Interviewer: How does a nanobody cover a patch of bacterial aspartate 1-decarboxylase where greasy side chains lie among charged ones?

Designer: It must shield the former from water without stranding the latter. All structures and binding effects here are computed, with no binder made or tested.

Interviewer: The target is: MRLKNYLSAKIHNATVTRSDLHYVGSITIDKALLELTGMEKNERVLVVNNTSGSRLETYIIEGEANSGAIEMNGAAAHLIHPGDEVIIMAFTLAEKAFEPTTILVDEENKFIRYLNERASSPVDDC

The starting nanobody is: QVQLVESGGGLVQAGGSLRLSCVVSGSIENVLLMGWYRQAPGKQRELVAAITPSGTTYYVDSVKGRFTISKDNAKKTVYLQMNSLKPEDTADYFCNLVYKRGSLGEVWGQGTQVTVSS

Modelled complex:
């Protein structure tokens, strides 16, 4: 059995709504976005900051559904601030490649559509 | 395999109502989103309404307050109640299911025509 770590889900163009240093290191994500992507609480994610180029790994805490919450908790608050645009990626070990579930959200973190990403595709054209 | 069968389309006068149904043949396990799209002649397909397994709904602005999406998991059926229909609602309407990663991906129905006359 040969496992590879494949991109399984992505939230593209999310806007950070809050950062708080004195919480346990995590990312709080609106439950509606978790449902749309199949991401789950406690799942490990890579967060890439499009605004600054910073990146970090953390785990998901479930936020209130339809709140638009994308909150950086703990030490992540040093690297990613309210108003920053981020990409949130989950990965899964699998034997065979599969198409990831990617969503595009607006500046209020409301779902716009699913993306079918290919090489050289413009983000805003999706 | 999963198949989607739409029904309930037809010709209706402006201001009228129709109820579209989409029956899922196969498993709805691992479905992330159930939705209705439409495509008018010469236009791109657009999302009309969608619903999650937990019941969260999404609507395009032009149909808010007029259309209602709902589901019945026991019957594996997704509904679109279309009220106060306008000629601009004329289109082919397609059912769509989005499955969790490592599953079926997107599944589309064959479509059902809705024609709204003035």
């Amino acid at each position: 059995m040969r496992l590879k770590n494949y991109l399984s889900a992505k939230i593209h163009n999310a806007t950070v709504t809050r950062s708080d240093l004195h919480y346990v290191g995590s990312i709080t994500i609106d439950k509606a976005l978790l449902e749309l992507t199949g991401m789950e609480k406690n799942e490990r994610v890579l967060v890439v900051n499009n605004t600054s180029g910073s990146r970090l790994e953390t785990y998901i805490i479930e936020g209130e559904a339809n709140s638009g919450a994308i909150e950086m908790n703990g030490a992540a608050a040093h690297l990613i601030h309210p108003g920053d645009e981020v990409i949130i990626m989950a990965f899964t070990l699998a034997e065979k490649a599969f198409e990831p579930t990617t969503i595009l959200v607006d500046e209020e973190n409301k779902f716009i559509r699913y993306l079918n990403e290919r090489a050289s595709s413009p983000v805003d054209d999706c | 395999q999963v198949q989607l069968v739409e029904s309930g389309g037809g010709l209706v006068q402006a201001g009228g109502s129709l109820r579209l149904s989409c029956v899922v043949s196969g498993s709805i396990e691992n479905v992330l989103l159930m939705g209705w799209y439409r495509q008018a002649p010469g236009k791109q397909r657009e999302l009309v309404a969608a619903i999650t397994p937990s019941g969260t709904t999404y609507y395009v602005d032009s149909v808010k307050g007029r259309f209602t999406i709902s589901k019945d998991n026991a019957k594996k059926t997704v509904y679109l109640q279309m009220n106060s229909l306008k000629p601009e609602d004329t289109a082919d309407y397609f059912c769509n299911l989005v499955y969790k990663r490592g599953s079926l991906g997107e599944v589309w129905g064959q479509g059902t025509q809705v024609t709204v006359s003035s």

Numbering is sequential along each chain, and the parent is always the best design so far. The binder's Thr52, in CDR2, grazes the target's Glu35 and Leu36. Would tyrosine in its place outcompete the parent?

Designer: No, it would plausibly lose. No reliable pose emerges, perhaps because the ring cannot fit against that helix.

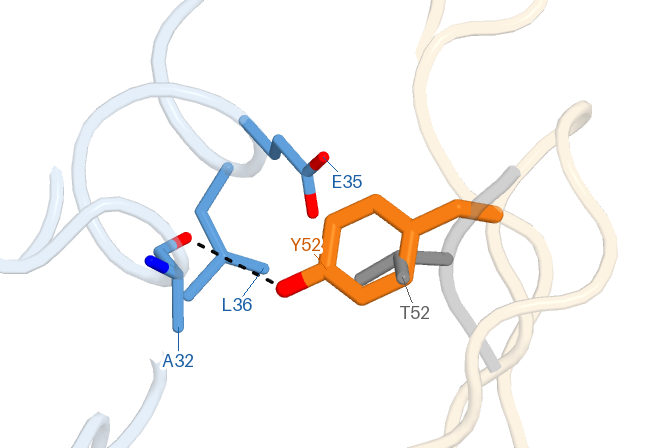
Tyrosine in place of Thr52 beside target Ala32, Glu35 and Leu36, with the old side chain gray, the new orange and the target blue. The close-ups each come from a single predicted structure, whose polar contacts are dashed; some don't hold up in repeat predictions, and the text doesn't count them.

Interviewer: The binder's Tyr58, also in CDR2, rests on target Leu36 and Phe111. Would you expect lysine there to loosen the hold?

Designer: Yes, the predicted hold loosens and the pose becomes uncertain. A charged chain probably covers those hydrophobic residues poorly.

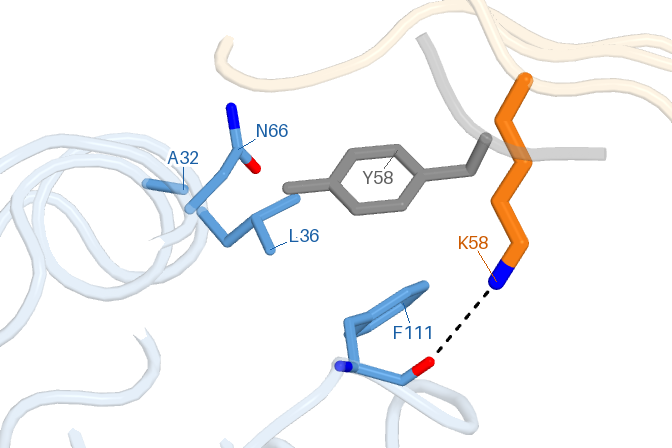
Lysine in place of Tyr58, with target Ala32, Leu36, Asn66 and Phe111.

Interviewer: Take histidine in place of Thr56, which skims target Glu35 and Asn66, and glutamate in place of CDR3's Val98, which meets target Tyr114. Is that worse?

Designer: Yes, predicted binding is worse, with no dependable pose. Burying a carboxylate against a ring may be costly, though either substitution could be responsible.

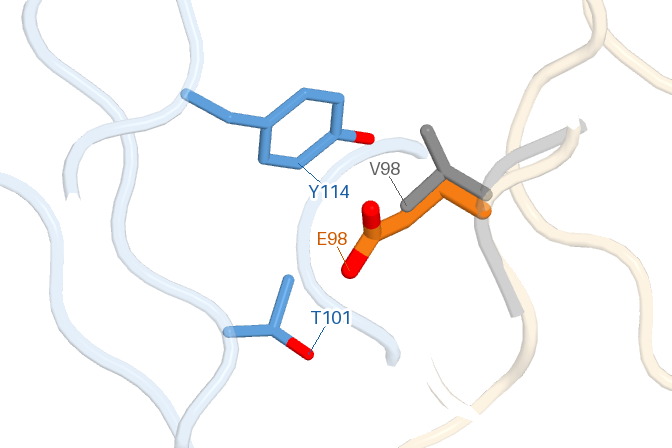
Glutamate in place of Val98, with target Thr101 and Tyr114.

Interviewer: CDR3's Ser103 and Leu104 make no lasting contact. Which way does binding move with glycine and tyrosine in their respective places?

Designer: Sharply upward, in the prediction, making this the parent. The pose shifts. Tyr104 pairs backbone to backbone with target Glu99 and lies against Glu99, Thr101 and Tyr114, while Gly103 brushes Phe98 and Glu99. The binder's Lys100 trades its salt bridge to Glu40 for hydrogen bonds to Ser8 and Thr101. Glycine may let the loop bend to seat the ring, but their contributions are not separated.

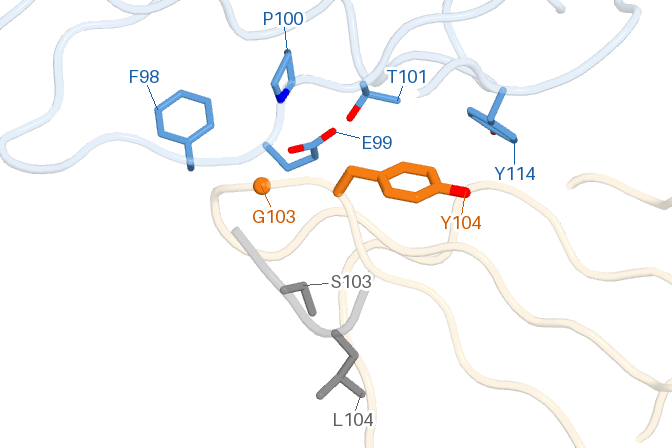
Tyrosine in place of Leu104 and glycine in place of Ser103, the old binder overlaid on the new pose, with target Phe98 to Thr101 and Tyr114.

Interviewer: Would aspartate in place of Ser54, which hydrogen-bonds to target Glu35, with glycine in place of that Tyr104, outcompete the parent?

Designer: No, it would plausibly lose badly, and it finds no convincing pose. Aspartate may repel Glu35, and glycine removes the ring's packing.

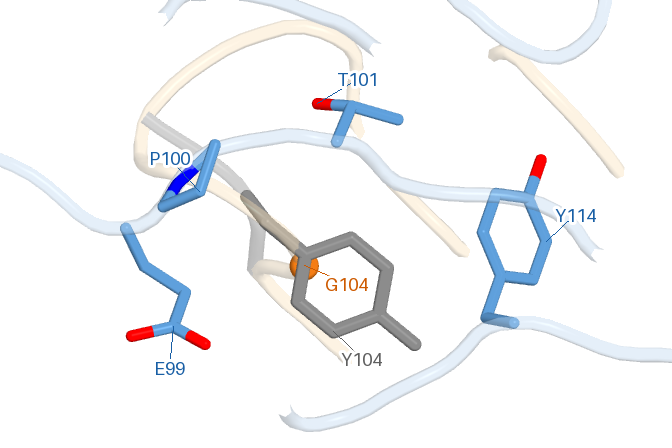
Glycine in place of Tyr104, overlaid on the parent's pose, with target Glu99, Pro100, Thr101 and Tyr114.

Interviewer: CDR1's Leu33 touches target Leu36, Phe111 and Tyr114, and Tyr58 shares the first two. Would alanine in place of Leu33 and phenylalanine in place of Tyr58 loosen the hold?

Designer: No, the predicted hold tightens, and both carry forward. Ala33 only grazes Leu36 and Tyr114, while Phe58 adds target Ala32 to its contacts. The binder's Leu32, Leu47 and Thr52 now press on Leu36, Phe111 and Glu35 respectively. Trimming bulk may let the surfaces settle together.

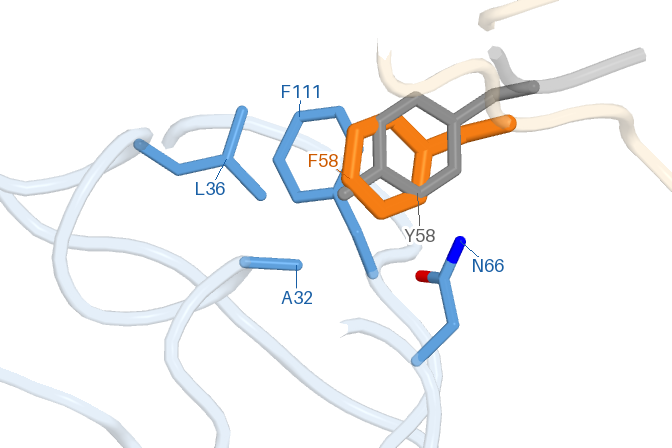
Phenylalanine in place of Tyr58, with target Ala32, Leu36, Asn66 and Phe111.

Interviewer: Consider arginine in place of Thr52, now against target Glu35; leucine in place of Gly102, which skims Phe98; and phenylalanine in place of Tyr104, on Glu99, Thr101 and Tyr114. Is that worse?

Designer: Yes, far worse by prediction, with no trustworthy pose. Crowding at 52 would fit the earlier tyrosine result, but either CDR3 substitution could also hurt.

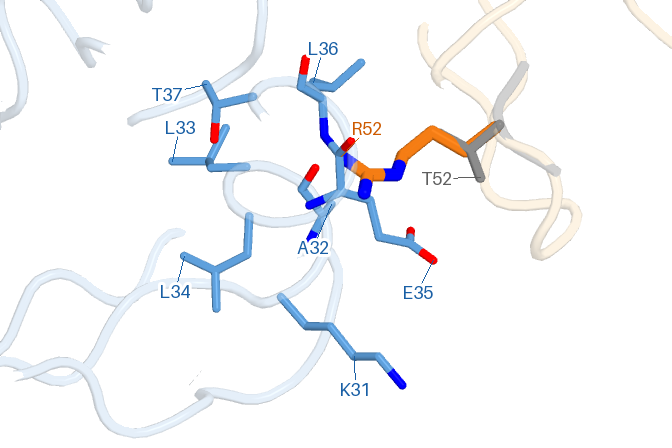
Arginine in place of Thr52, overlaid on the parent's pose, with target Lys31 to Thr37.

Interviewer: Ser54 bonds to target Glu35, Thr56 grazes Ala32, Glu35 and Asn66, and Tyr104 keeps its contacts. Where does binding go with arginine, histidine and methionine in their respective places?

Designer: Steeply downward in the model, and the pose shifts. Arg54 lies against Glu35 but nears the target's like-charged Lys31, His56 meets Ala65, and Met104 holds nothing steadily. Repulsion and lost CDR3 packing may both contribute.

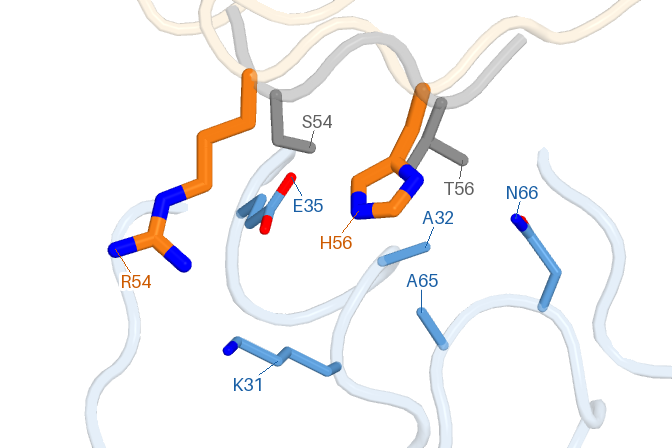
Histidine in place of Thr56 and arginine in place of Ser54, with target Lys31, Ala32, Glu35, Ala65 and Asn66.

Interviewer: CDR2's Pro53 has no steady contact. Would arginine in its place outcompete the parent?

Designer: Plausibly not; they look evenly matched, and the parent stays. Arg53 finds no partner either, presumably remaining in water, though the binder's Leu32 leaves target Leu36.

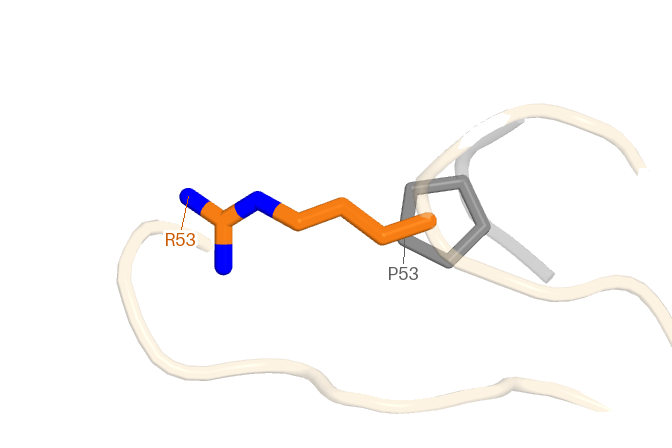
Arginine in place of Pro53, with no target residue near enough to draw.

Interviewer: CDR1's Met34 also lacks steady contact. Would you expect leucine there to loosen the hold?

Designer: No, the computed hold tightens, so this becomes the parent. Leu34 stays off the target, yet the binder's Ala33, Ala50 and Thr56 gain packing on Tyr114, Phe111 and Asn66 respectively. The effect looks indirect, perhaps through the nanobody's core.

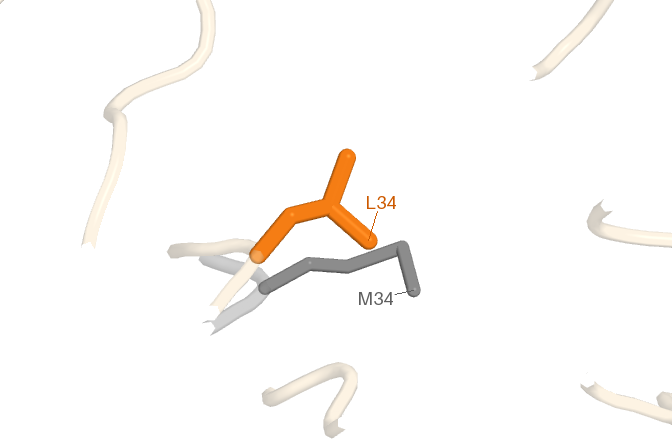
Leucine in place of Met34, with no target residue near enough to draw.

Interviewer: Gly102 and Gly103 brush target Phe98, the latter also Glu99, while Tyr104 pairs with Glu99. Are serine, methionine and phenylalanine in their respective places worse?

Designer: Yes, predicted binding is worse. The pose shifts: Ser102 takes over the backbone bond to Glu99, Met103 skims that residue, and Phe104 loses steady contact. A new salt bridge from binder Asp61 to target Lys110 does not compensate. The loop may need its glycines, the tyrosine hydroxyl, or both.

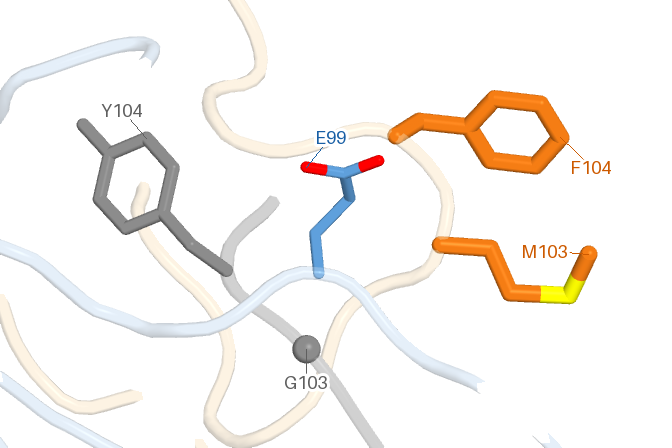
Phenylalanine in place of Tyr104 and methionine in place of Gly103, the old binder overlaid on the new pose, with target Glu99.

Interviewer: Lys100 hydrogen-bonds to target Ser8 and Thr101. Which way does binding move with arginine in its place?

Designer: Downward, by prediction. Arg100 bonds instead to the backbone of Thr37 and Gly38, while the binder's Ala50, Ser54 and Thr56 lose contacts. With this CDR2, the longer side chain may disturb the fit.

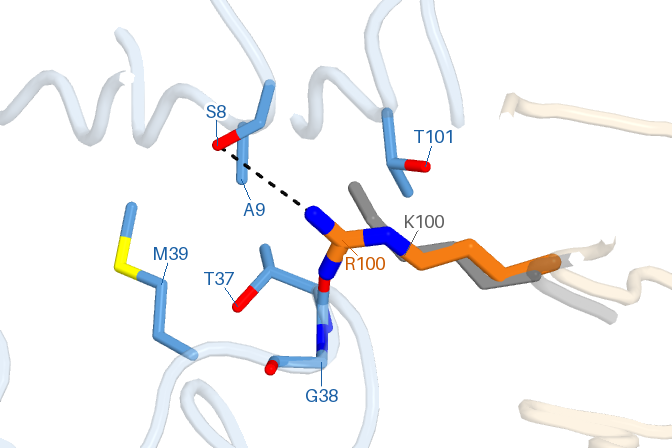
Arginine in place of Lys100, with target Ser8, Ala9, Thr37 to Met39 and Thr101.

Interviewer: Combine that substitution with leucine in place of Ala33, now on target Tyr114, and tyrosine in place of Phe58, on Leu36 and Phe111. Would this outcompete the parent?

Designer: No, it would plausibly lose. Leu33 regains its original contacts, Tyr58 matches phenylalanine's, and Arg100 bonds to Thr37's backbone. But the binder's Leu32 and Ala50 lose packing, so leucine may prop the surfaces apart, although arginine alone already hurts.

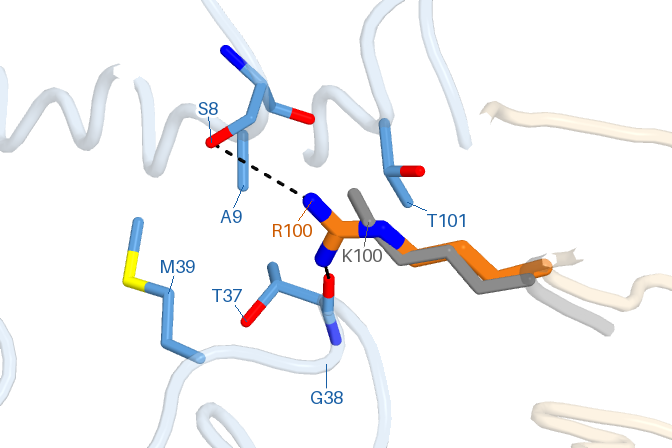
Arginine in place of Lys100, with target Ser8, Ala9, Thr37 to Met39 and Thr101.

Interviewer: Would you expect tryptophan in place of Phe58, over target Leu36 and Phe111, to loosen the hold?

Designer: Yes, the predicted hold loosens greatly. Trp58 keeps both contacts, reaches Ala32 and hydrogen-bonds to Asn66, but the binder's Ala50, Ser54 and Thr56 each lose an interaction. The larger ring probably displaces its neighbours.

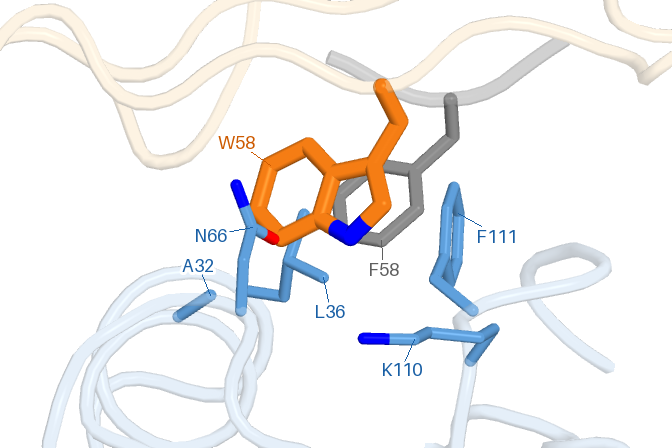
Tryptophan in place of Phe58, with target Ala32, Leu36, Asn66, Lys110 and Phe111.

Interviewer: Thr56 sits against target Ala32 and Asn66. Is valine in its place worse, alongside tyrosine in place of Phe58 and arginine in place of Lys100, whose contacts are as before?

Designer: No, it's predicted to be better, and all three carry forward. Val56 keeps threonine's contacts, Tyr58 adds Lys110, and Arg100 bonds to the backbone of Thr37 and Gly38. Since arginine alone loses, the CDR2 substitutions apparently make the difference. Valine may suit Ala32 by offering threonine's shape without its hydroxyl, but no variant isolates it.

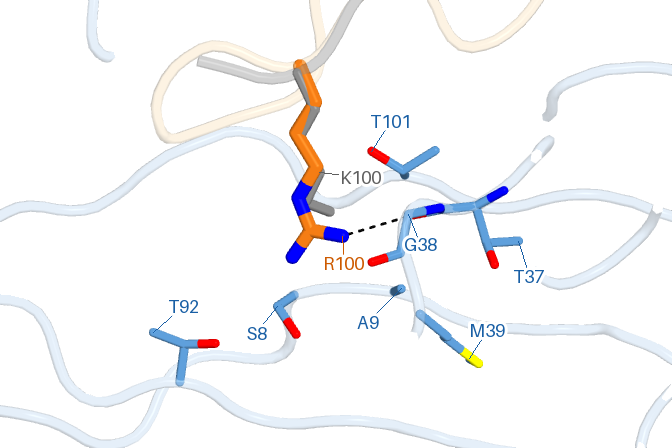
Arginine in place of Lys100, with target Ser8, Ala9, Thr37 to Met39, Thr92 and Thr101.

Interviewer: Where does binding go with lysine in place of that Arg100 and leucine in place of Tyr104, still on target Glu99, Thr101 and Tyr114?

Designer: Far downward, as modelled. The pose shifts, Lys100 merely grazes Glu40, Leu104 has no lasting contact, and CDR2 loses contacts with Glu35 and Phe111. Lysine serves in earlier parents, so losing tyrosine is the likelier cause.

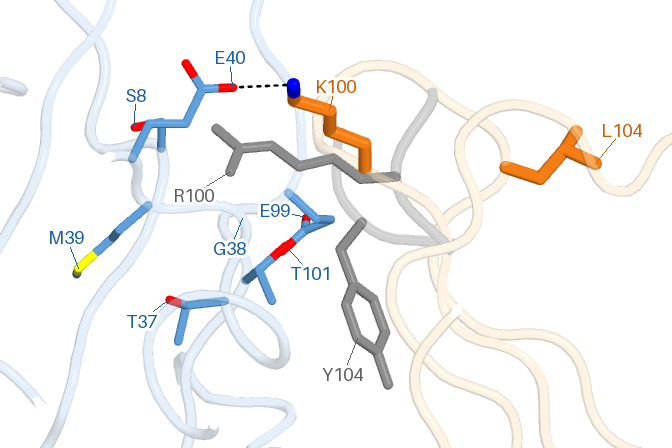
Lysine in place of Arg100 and leucine in place of Tyr104, with target Ser8, Thr37 to Glu40, Glu99 and Thr101.

Interviewer: Which design is best overall?

Designer: The parent that introduces Val56, with a confident pose and predicted binding far above the start. It also carries Ala33, Leu34, Arg100, Gly103 and Tyr104: QVQLVESGGGLVQAGGSLRLSCVVSGSIENVLALGWYRQAPGKQRELVAAITPSGVTYYVDSVKGRFTISKDNAKKTVYLQMNSLKPEDTADYFCNLVYRRGGYGEVWGQGTQVTVSS

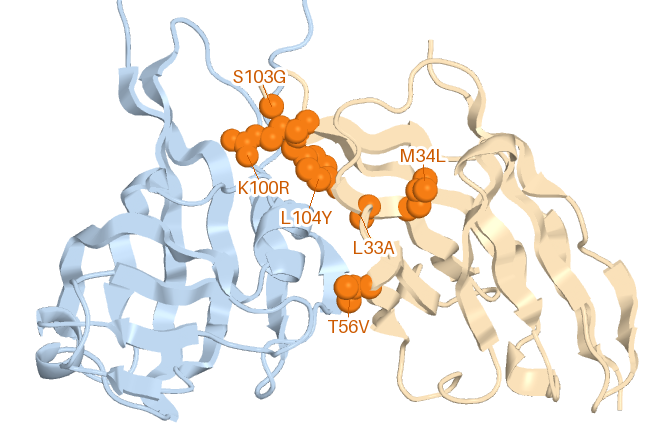
The final complex, target pale blue and binder pale orange, with side chains that differ from the start as orange spheres.

Interviewer: What does this target want from a binder?

Designer: The predictions favor hydrophobic cover for its Leu36, Phe111 and Tyr114: phenylalanine or tyrosine at binder position 58, supported by Leu32, a small Ala33, Leu47, Ala50 and Val98, with Leu34 behind them. Small, polar Thr52 and Ser54 hydrogen-bond to target Glu35, with compact Val56 alongside.

In CDR3 they favor glycines leading into Tyr104, which pairs with target Glu99. Every variant replacing that tyrosine loses, though always with other substitutions. Position 100 takes a long, positive hydrogen-bond donor, the choice apparently depending on CDR2.

They disfavor bulk at 52, lysine or tryptophan at 58 and, less certainly, charge at 54 or 98. An extra contact is a poor bargain when it costs the neighbours theirs.